# Reading a nanobody interface on a NUDIX hydrolase

The target is a NUDIX hydrolase from Nocardiaceae, possibly a single domain of the protein: MSPADRANSRRRQPRRRGSAGNAAKTTGAQRGEAERKPRMRTVRETSAGGLVVDGLDGPREKRCAALIGRTDRRGRLLWSLPKGHIEEGETAEQTAIREVQEETGIHGTVVAELGSIDYWFVTEGRRVHKTVHHYLMRCLGGELSDADVEVTKVAWVPLSELDSRLAYADERRLAEVANRLIDRMENGRQ

The starting binder is a nanobody of 122 residues: QLQLVESGGGLVQAGGSLRLSCTASGFTYDMGWFRQGPGKEREFVASITRDGSKTYYADSVKGRFTISRDNAKNTLYLQMNSLKSEDTAVYYCATVEVEGEDEGFIVRVSYWGKGTRVTVSS

Backbone model:
Amino acid sequence: MSPADRANSRRRQPRRRGSAGNAAKTTGAQRGEAERKPRMRTVRETSAGGLVVDGLDGPREKRCAALIGRTDRRGRLLWSLPKGHIEEGETAEQTAIREVQEETGIHGTVVAELGSIDYWFVTEGRRVHKTVHHYLMRCLGGELSDADVEVTKVAWVPLSELDSRLAYADERRLAEVANRLIDRMENGRQ
Amino acid sequence: QLQLVESGGGLVQAGGSLRLSCTASGFTYDMGWFRQGPGKEREFVASITRDGSKTYYADSVKGRFTISRDNAKNTLYLQMNSLKSEDTAVYYCATVEVEGEDEGFIVRVSYWGKGTRVTVSS
């Protein structure tokens, strides 16, 4: 839970999405605004996640990655890579392992970096710059689970279908990086 | 591989104007401008859809900056007027995906340019 959620509890109303880093700028219903700096700042958030692959060392046609599905505000189911906020005291790799397990049920280990994704949430009152570090991961076990309240569905998706299934162009590009890395790993084993 | 190259940065007086350009090796994307001031976080400035029909601006630049594109020349522009010292930054061209409306939107970046430096002197 981000600190923004506590600040939200002291204000009514914009629909605070779970991202909101209303990071304790905090209770706004009371009138102290004359003493605040009159400027909006971009809040930084750092997260990590991964493309966990079952059958990574096996035949190409058997390789699958675990994806999560979330419903957007319009009711569309959008497939994406599991990820979550980096906690104090964690590395990005540790976060990726933990968040993949929390969101998909799959236990894995990091094999390589895939790269990072940046995006900005922009409103009149709030700006968030989020960076997500992604890793290629090897599945070590576990069973798919959609028990996480923010996740609507989880699924194994063949690597060949990632380009059509992933909702966002930046994640599709990371899937391309993953394919190239896996090809390099195959050649290195030969 | 997509390449984005910015140009047009330089030193300009407060109150002045400057026009940035960005050429791309392929130009079938929604495009945007970002900036990063000294010691500051990279931030969104403006974006424009691939057909030019919709533009988005950060509040800090509305009314002063205009984004445009010339698809025949694979070129993105940022006209910056009424420049302030706060506009001093490295400006980056980017390909983007934008979701949402004028009141609240998400901007995702797929490719970045190298950046061009703008310094606004007081």

Residues are numbered sequentially along each chain, not by an antibody scheme. The site centers on a target strand running from Ile117 to Thr123, together with nearby Tyr168 and a helical stretch from Ala169 to Arg173. The nanobody's long third binding loop pairs with that strand through backbone hydrogen bonds, while its framework residues Phe34, Arg42 and Trp112 gather around the target's Trp120.

All structures and outcomes here come from computation, and none has been measured in an experiment. Each variant adds mutations to the running best, initially the starting nanobody, and is ranked against it. Mutations are always in the binder.

## The loop along the target strand

How would you rate glutamate 103 to aspartate together with valine 109 to proline? Beneficial, the prediction says, and this variant becomes the running best.

Val109 makes a backbone hydrogen bond with the target's Asp118 and rests on Trp120. Proline has no amide hydrogen to donate, and the bond disappears, but its ring lies against both target residues. Asp103, like the glutamate before it, only grazes the target, while the binder's Glu101 gains contact with target Phe121. Proline may stiffen the loop in a useful shape, although the two mutations cannot be credited separately.

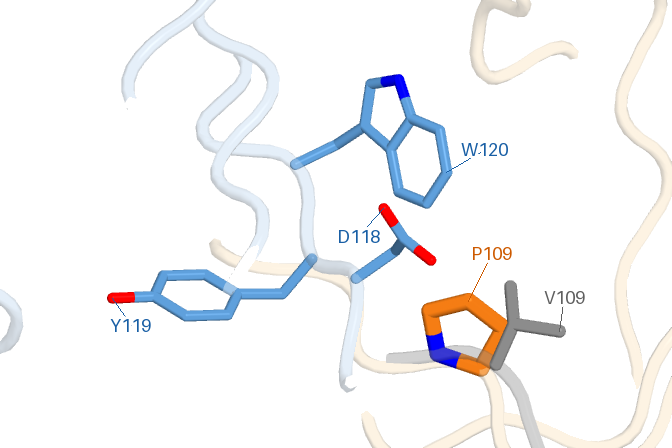
Valine 109 to proline beside target Asp118, Tyr119 and Trp120, with the old side chain gray, the new one orange and target residues blue. Each close-up shows one of several predicted models, with close polar atoms joined by dashes; the text goes by what most predictions agree on, which may be fewer bonds.

Would leaving out a variant with aspartate 102 to serine and phenylalanine 105 to serine mean missing a better binder? No, predicted binding declines sharply, and the running best stays.

Phe105 lies against the target's Val122 and pairs with its backbone. Ser105 keeps neither interaction, and the nanobody shifts on the target. Asp102 has only a faint contact with target Arg73 to lose, so the missing aromatic ring is the likelier cause.

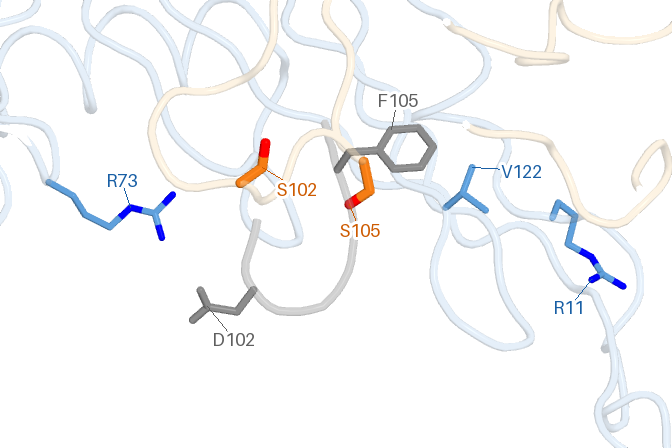
Phenylalanine 105 to serine and aspartate 102 to serine, with target Arg11, Arg73 and Val122.

## Where the strand meets the helix

Does serine 110 to phenylalanine raise, lower or preserve binding? It raises predicted binding, and Phe110 is carried forward.

Both residues sit against the target's Ala169 and Asp170 and make a backbone hydrogen bond to its Arg173. Next door, the binder's Tyr111 gains a hydrogen bond to target Glu176. This mutation comes alone and so earns the credit, plausibly because the ring covers more of the helix than serine can.

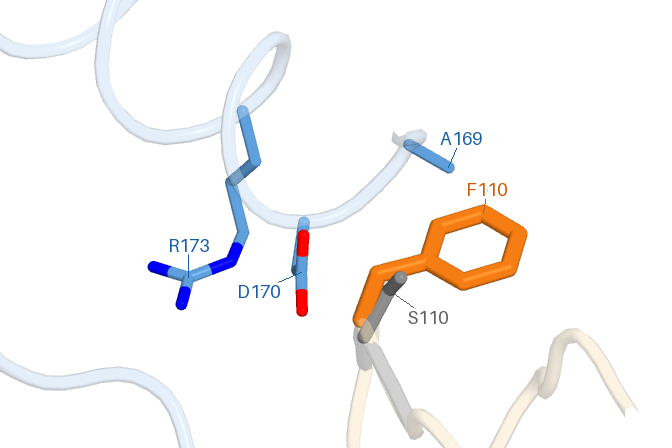
Serine 110 to phenylalanine, with target Ala169, Asp170 and Arg173.

Would glycine 104 to lysine with phenylalanine 110 to valine disrupt binding? Yes, modelled binding weakens, and neither is kept.

Lys104 reaches the target's Thr123, which glycine hardly meets. Val110 retains the helix contacts of phenylalanine, but the bond from binder Tyr111 to target Glu176 is lost. A smaller side chain may cover the helix less well, though lysine could also be responsible.

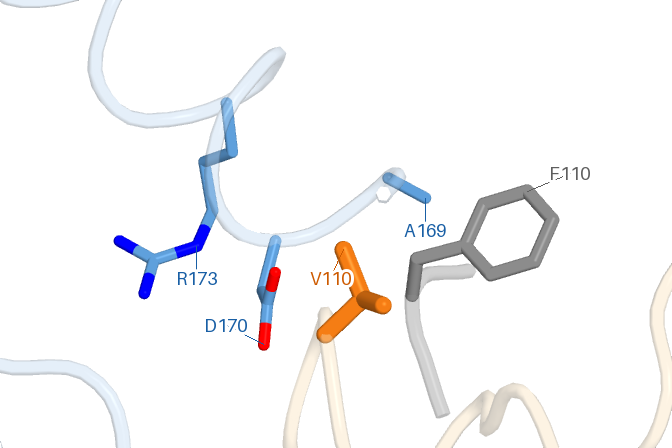
Phenylalanine 110 to valine, with target Ala169, Asp170 and Arg173.

How do isoleucine 106 to tyrosine and tyrosine 111 to leucine rate as a pair? Neutral for predicted binding, so the running best is unchanged.

Ile106 leans on the target's Phe121. Tyr106 extends this to target Tyr119, Met1, Ser2 and Asp5, with a hydrogen bond to Asp5. Leu111 stays against target Arg173 but cannot bond to Glu176. Elsewhere, binder Glu99 gains salt bridges with target Arg74 and Arg76, and binder Phe110 settles against Arg173. Gains and losses may cancel, or the new contacts may be worth little.

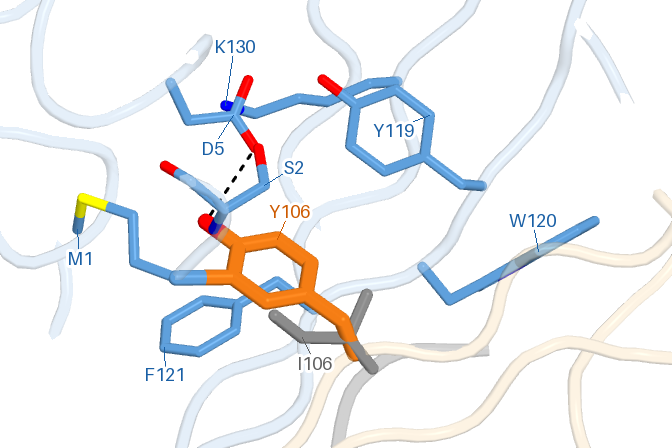
Isoleucine 106 to tyrosine, with target residues including Met1, Ser2, Asp5, Tyr119 and Phe121.

## Charged side chains of the loop

If we drop glutamate 97 to glutamine from the panel, do we miss a better binder? No, it is predicted to bind about the same, and Glu97 stays.

In the running best, Glu97 hydrogen bonds to the backbone of target Ala169 and forms a salt bridge with Arg172. Glutamine gives up the charge pair, but bonds to the backbones of target Ala167 and Ala169 and touches Tyr168. Binder Arg108 also picks up a salt bridge with target Glu171. One polar arrangement seems to substitute for the other.

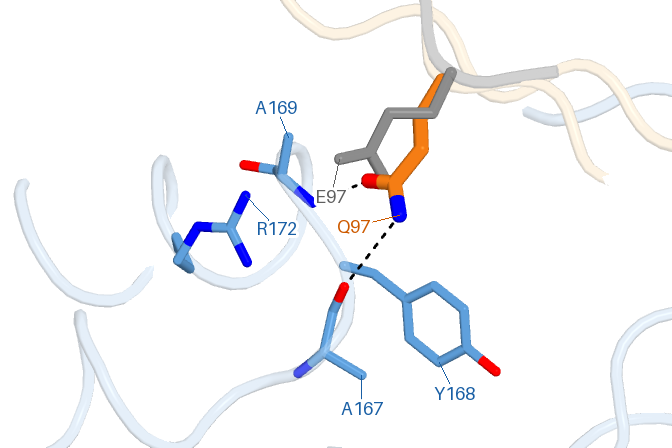
Glutamate 97 to glutamine, with target Ala167, Tyr168, Ala169 and Arg172.

Is binding raised, lowered or preserved by arginine 108 to proline with phenylalanine 110 to serine? It is greatly lowered in the prediction, and the variant is set aside.

Arg108 lies against the target's Tyr119 and Tyr168 and forms a salt bridge with Asp170, a setting that suits a long side chain with a flat, positive tip. The variant cannot be placed reliably on the target, so its contacts are unknown. Proline removes that reach and charge, while serine undoes an earlier gain, and both may contribute.

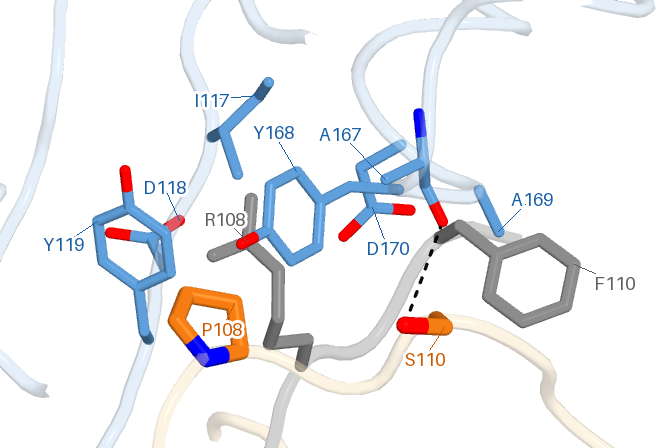
Arginine 108 to proline and phenylalanine 110 to serine, with target residues including Tyr119, Tyr168, Ala169 and Asp170.

Would glutamate 101 to alanine disrupt binding? No, computed binding looks undisturbed, though without a gain the mutation is not adopted.

Glu101 forms a salt bridge with target Arg6 in the running best, whereas alanine merely brushes Arg6 and Arg10. This charge pair outside the main site appears to add little, as is common for salt bridges exposed to water.

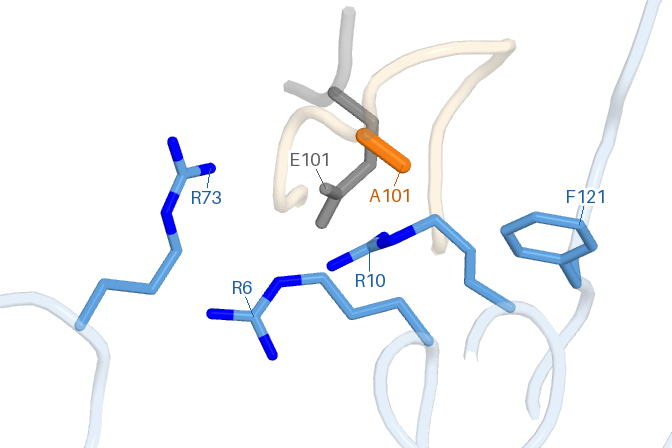
Glutamate 101 to alanine, with target Arg6, Arg10, Arg73 and Phe121.

How would you rate glutamate 101 to glutamine? Most likely neutral, by the prediction, and the running best keeps its glutamate.

Glutamine has a similar size but no charge. It loses the salt bridge with target Arg6 and makes only glancing contact with Arg73. Taken with alanine, this suggests that position 101 needs neither charge nor length.

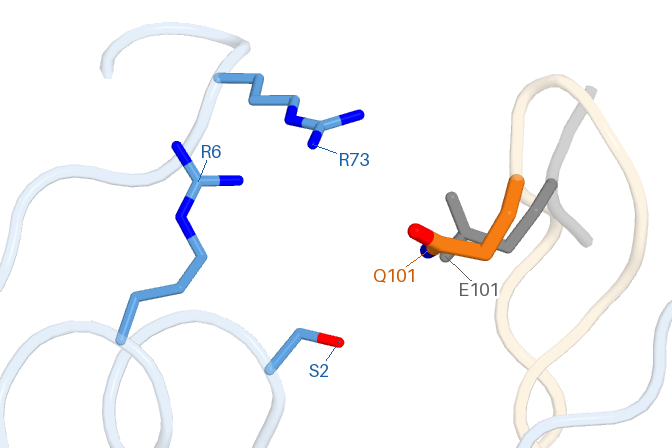
Glutamate 101 to glutamine, with target Ser2, Arg6 and Arg73.

Would skipping glycine 104 to serine with arginine 108 to tyrosine cost us a better binder? No, expected binding falls steeply, so the pair is dropped.

No trustworthy bound arrangement emerges for this variant. Tyrosine could in principle stack with the target's Tyr119 and Tyr168, but it cannot replace the salt bridge to Asp170. Losing arginine is a plausible cause, though serine may also restrict the backbone where Gly104 skims the target.

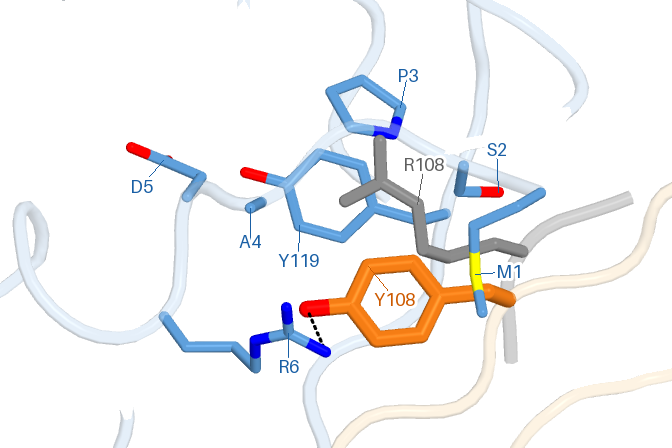
Arginine 108 to tyrosine, with target Tyr119 and the segment from Met1 to Arg6.

## The loop's turn and the stretch that follows

Do aspartate 103 to glutamate and glycine 104 to phenylalanine raise, lower or preserve binding? They lower predicted binding and are not carried forward.

In the running best, Asp103 rests on target Thr123 and pairs with the backbone of Glu124. In the variant, the nanobody shifts, Glu103 barely reaches these residues, and Phe104 lies against them instead. The bulky ring may displace its neighbor, although the longer acid could itself fit less well.

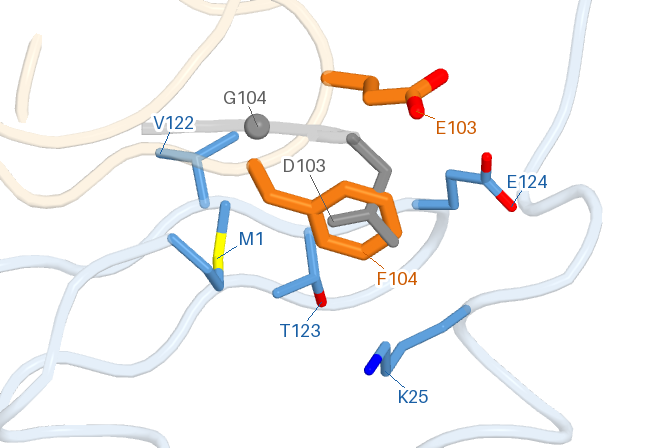
Glycine 104 to phenylalanine and aspartate 103 to glutamate near target Val122, Thr123 and Glu124, with the old binder laid onto the new pose.

Would glycine 104 to phenylalanine with phenylalanine 110 to tyrosine disrupt binding? Yes, severely in the model, and the running best stands.

Phe104 now touches target Met1, Phe121 and Thr123, and binder Asp103 gains a backbone hydrogen bond to Thr123. Tyr110 remains on target Ala169 and Asp170 but loses the backbone bond to Arg173. These modest changes do not readily explain so large a decline, or show which mutation causes it.

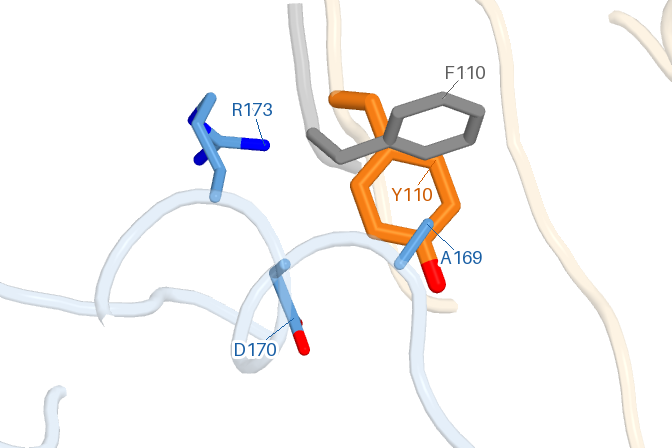
Phenylalanine 110 to tyrosine, with target Ala169, Asp170 and Arg173.

What rating would you give isoleucine 106 to phenylalanine plus valine 107 to phenylalanine? Very harmful to predicted binding, so both are left behind.

Phe106 keeps contact with target Phe121 and adds Ala4 and Tyr119. Phe107 preserves the backbone pairing with target Trp120 and leans onto Val122, while binder Phe105 loses its own packing there. The bond from binder Tyr111 to target Glu176 also goes. Since an earlier variant tolerates tyrosine at 106, crowding by Phe107 is a reasonable inference.

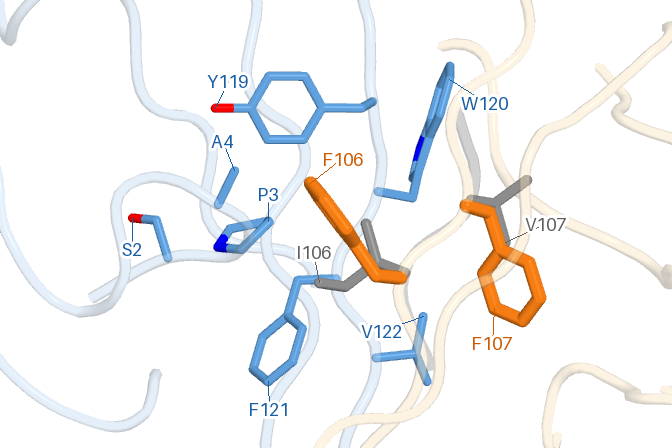
Isoleucine 106 and valine 107, each to phenylalanine, with target residues including Ala4 and Tyr119 through Val122.

Would we overlook a better binder by discarding glutamate 99 to asparagine with arginine 108 to tryptophan? No, computed binding is far weaker, and the variant is not kept.

Glu99 has no stable target contact in the running best, whereas Arg108 engages target Tyr119, Tyr168 and Asp170. The variant's placement is too uncertain to read. Suspicion falls on position 108, where even a large aromatic ring seems a poor substitute for arginine.

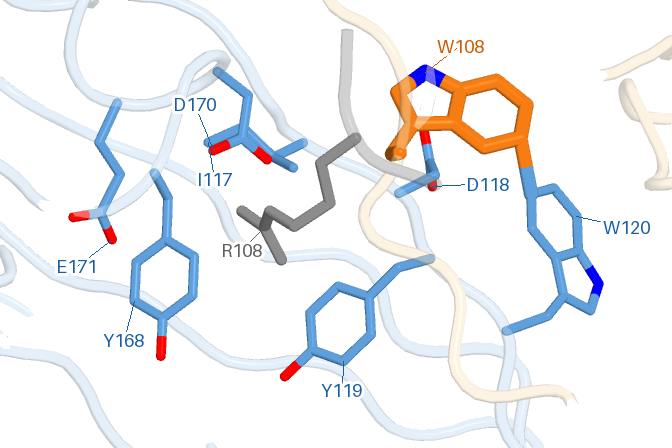
Arginine 108 to tryptophan, with target residues including Tyr119, Tyr168, Asp170 and Glu171.

Does glycine 104 to threonine with tyrosine 111 to asparagine raise, lower or preserve binding? It raises predicted binding, and this variant becomes the running best.

Thr104 settles against target Thr123. Asn111 only grazes target Arg173 and lacks tyrosine's bond to Glu176, and the salt bridge from binder Glu43 to target Arg127 disappears too. Compact threonine may suit the turn, but lysine and phenylalanine also reach Thr123 in poorer variants, so that contact alone does not explain the gain. Neither mutation is tested by itself.

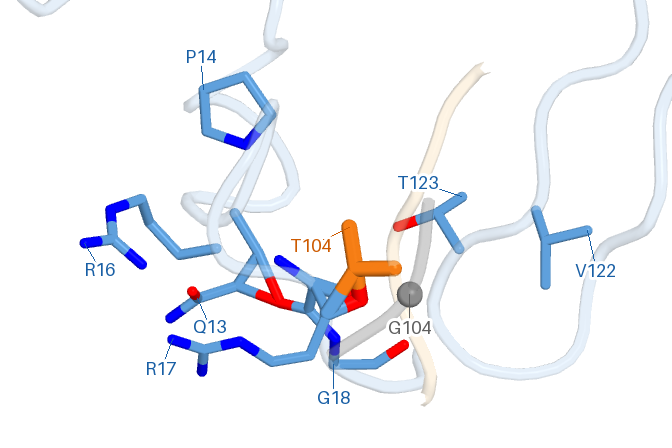
Glycine 104 to threonine, with target residues including Val122 and Thr123.

## The interface as a whole

The best design overall carries glutamate 103 to aspartate, glycine 104 to threonine, valine 109 to proline, serine 110 to phenylalanine and tyrosine 111 to asparagine. It ranks far above the start in predicted binding, and its interface is modelled with confidence.

Its sequence is: QLQLVESGGGLVQAGGSLRLSCTASGFTYDMGWFRQGPGKEREFVASITRDGSKTYYADSVKGRFTISRDNAKNTLYLQMNSLKSEDTAVYYCATVEVEGEDDTFIVRPFNWGKGTRVTVSS

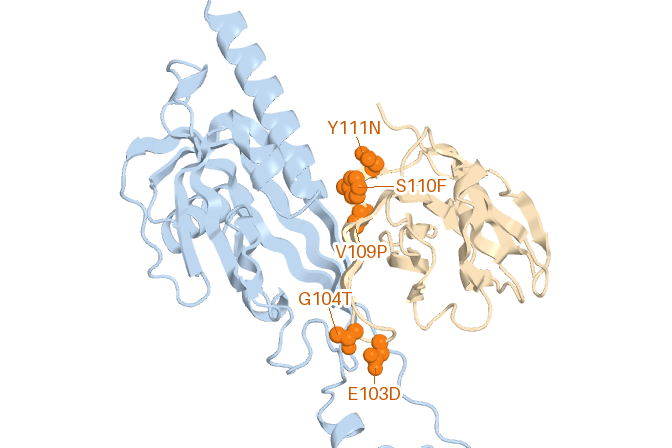
The whole final complex, with the target pale blue, the binder pale orange and side chains that differ from the start as orange spheres.

The predictions favor a binder that pairs with the target strand, using the backbones of Phe105 and Val107 against target Val122 and Trp120. Binder Phe34, Arg42, Phe44, Pro109 and Trp112 surround that tryptophan, and Glu41, Glu97 and Glu99 meet target Arg44, Arg172 and Arg76, respectively. The framework contacts are untested by mutation.

Within the binder's loop, the predictions favor arginine at 108, between the target's tyrosines and Asp170, and phenylalanine at 105 and 110, over the strand and the helix. Only the gain at 110 is isolated, but every variant lacking Arg108 fares far worse. Aspartate 103 with proline 109, and threonine 104 with asparagine 111, are favored as pairs, while the charge at either 97 or 101 appears dispensable.

The changes to avoid, judging from paired mutations, are replacing Arg108, shrinking Phe105, exchanging Phe110, and putting bulky side chains at 104 or 107. Extra contacts alone do not reliably improve predicted binding, so the fit along the strand and helix deserves protection first.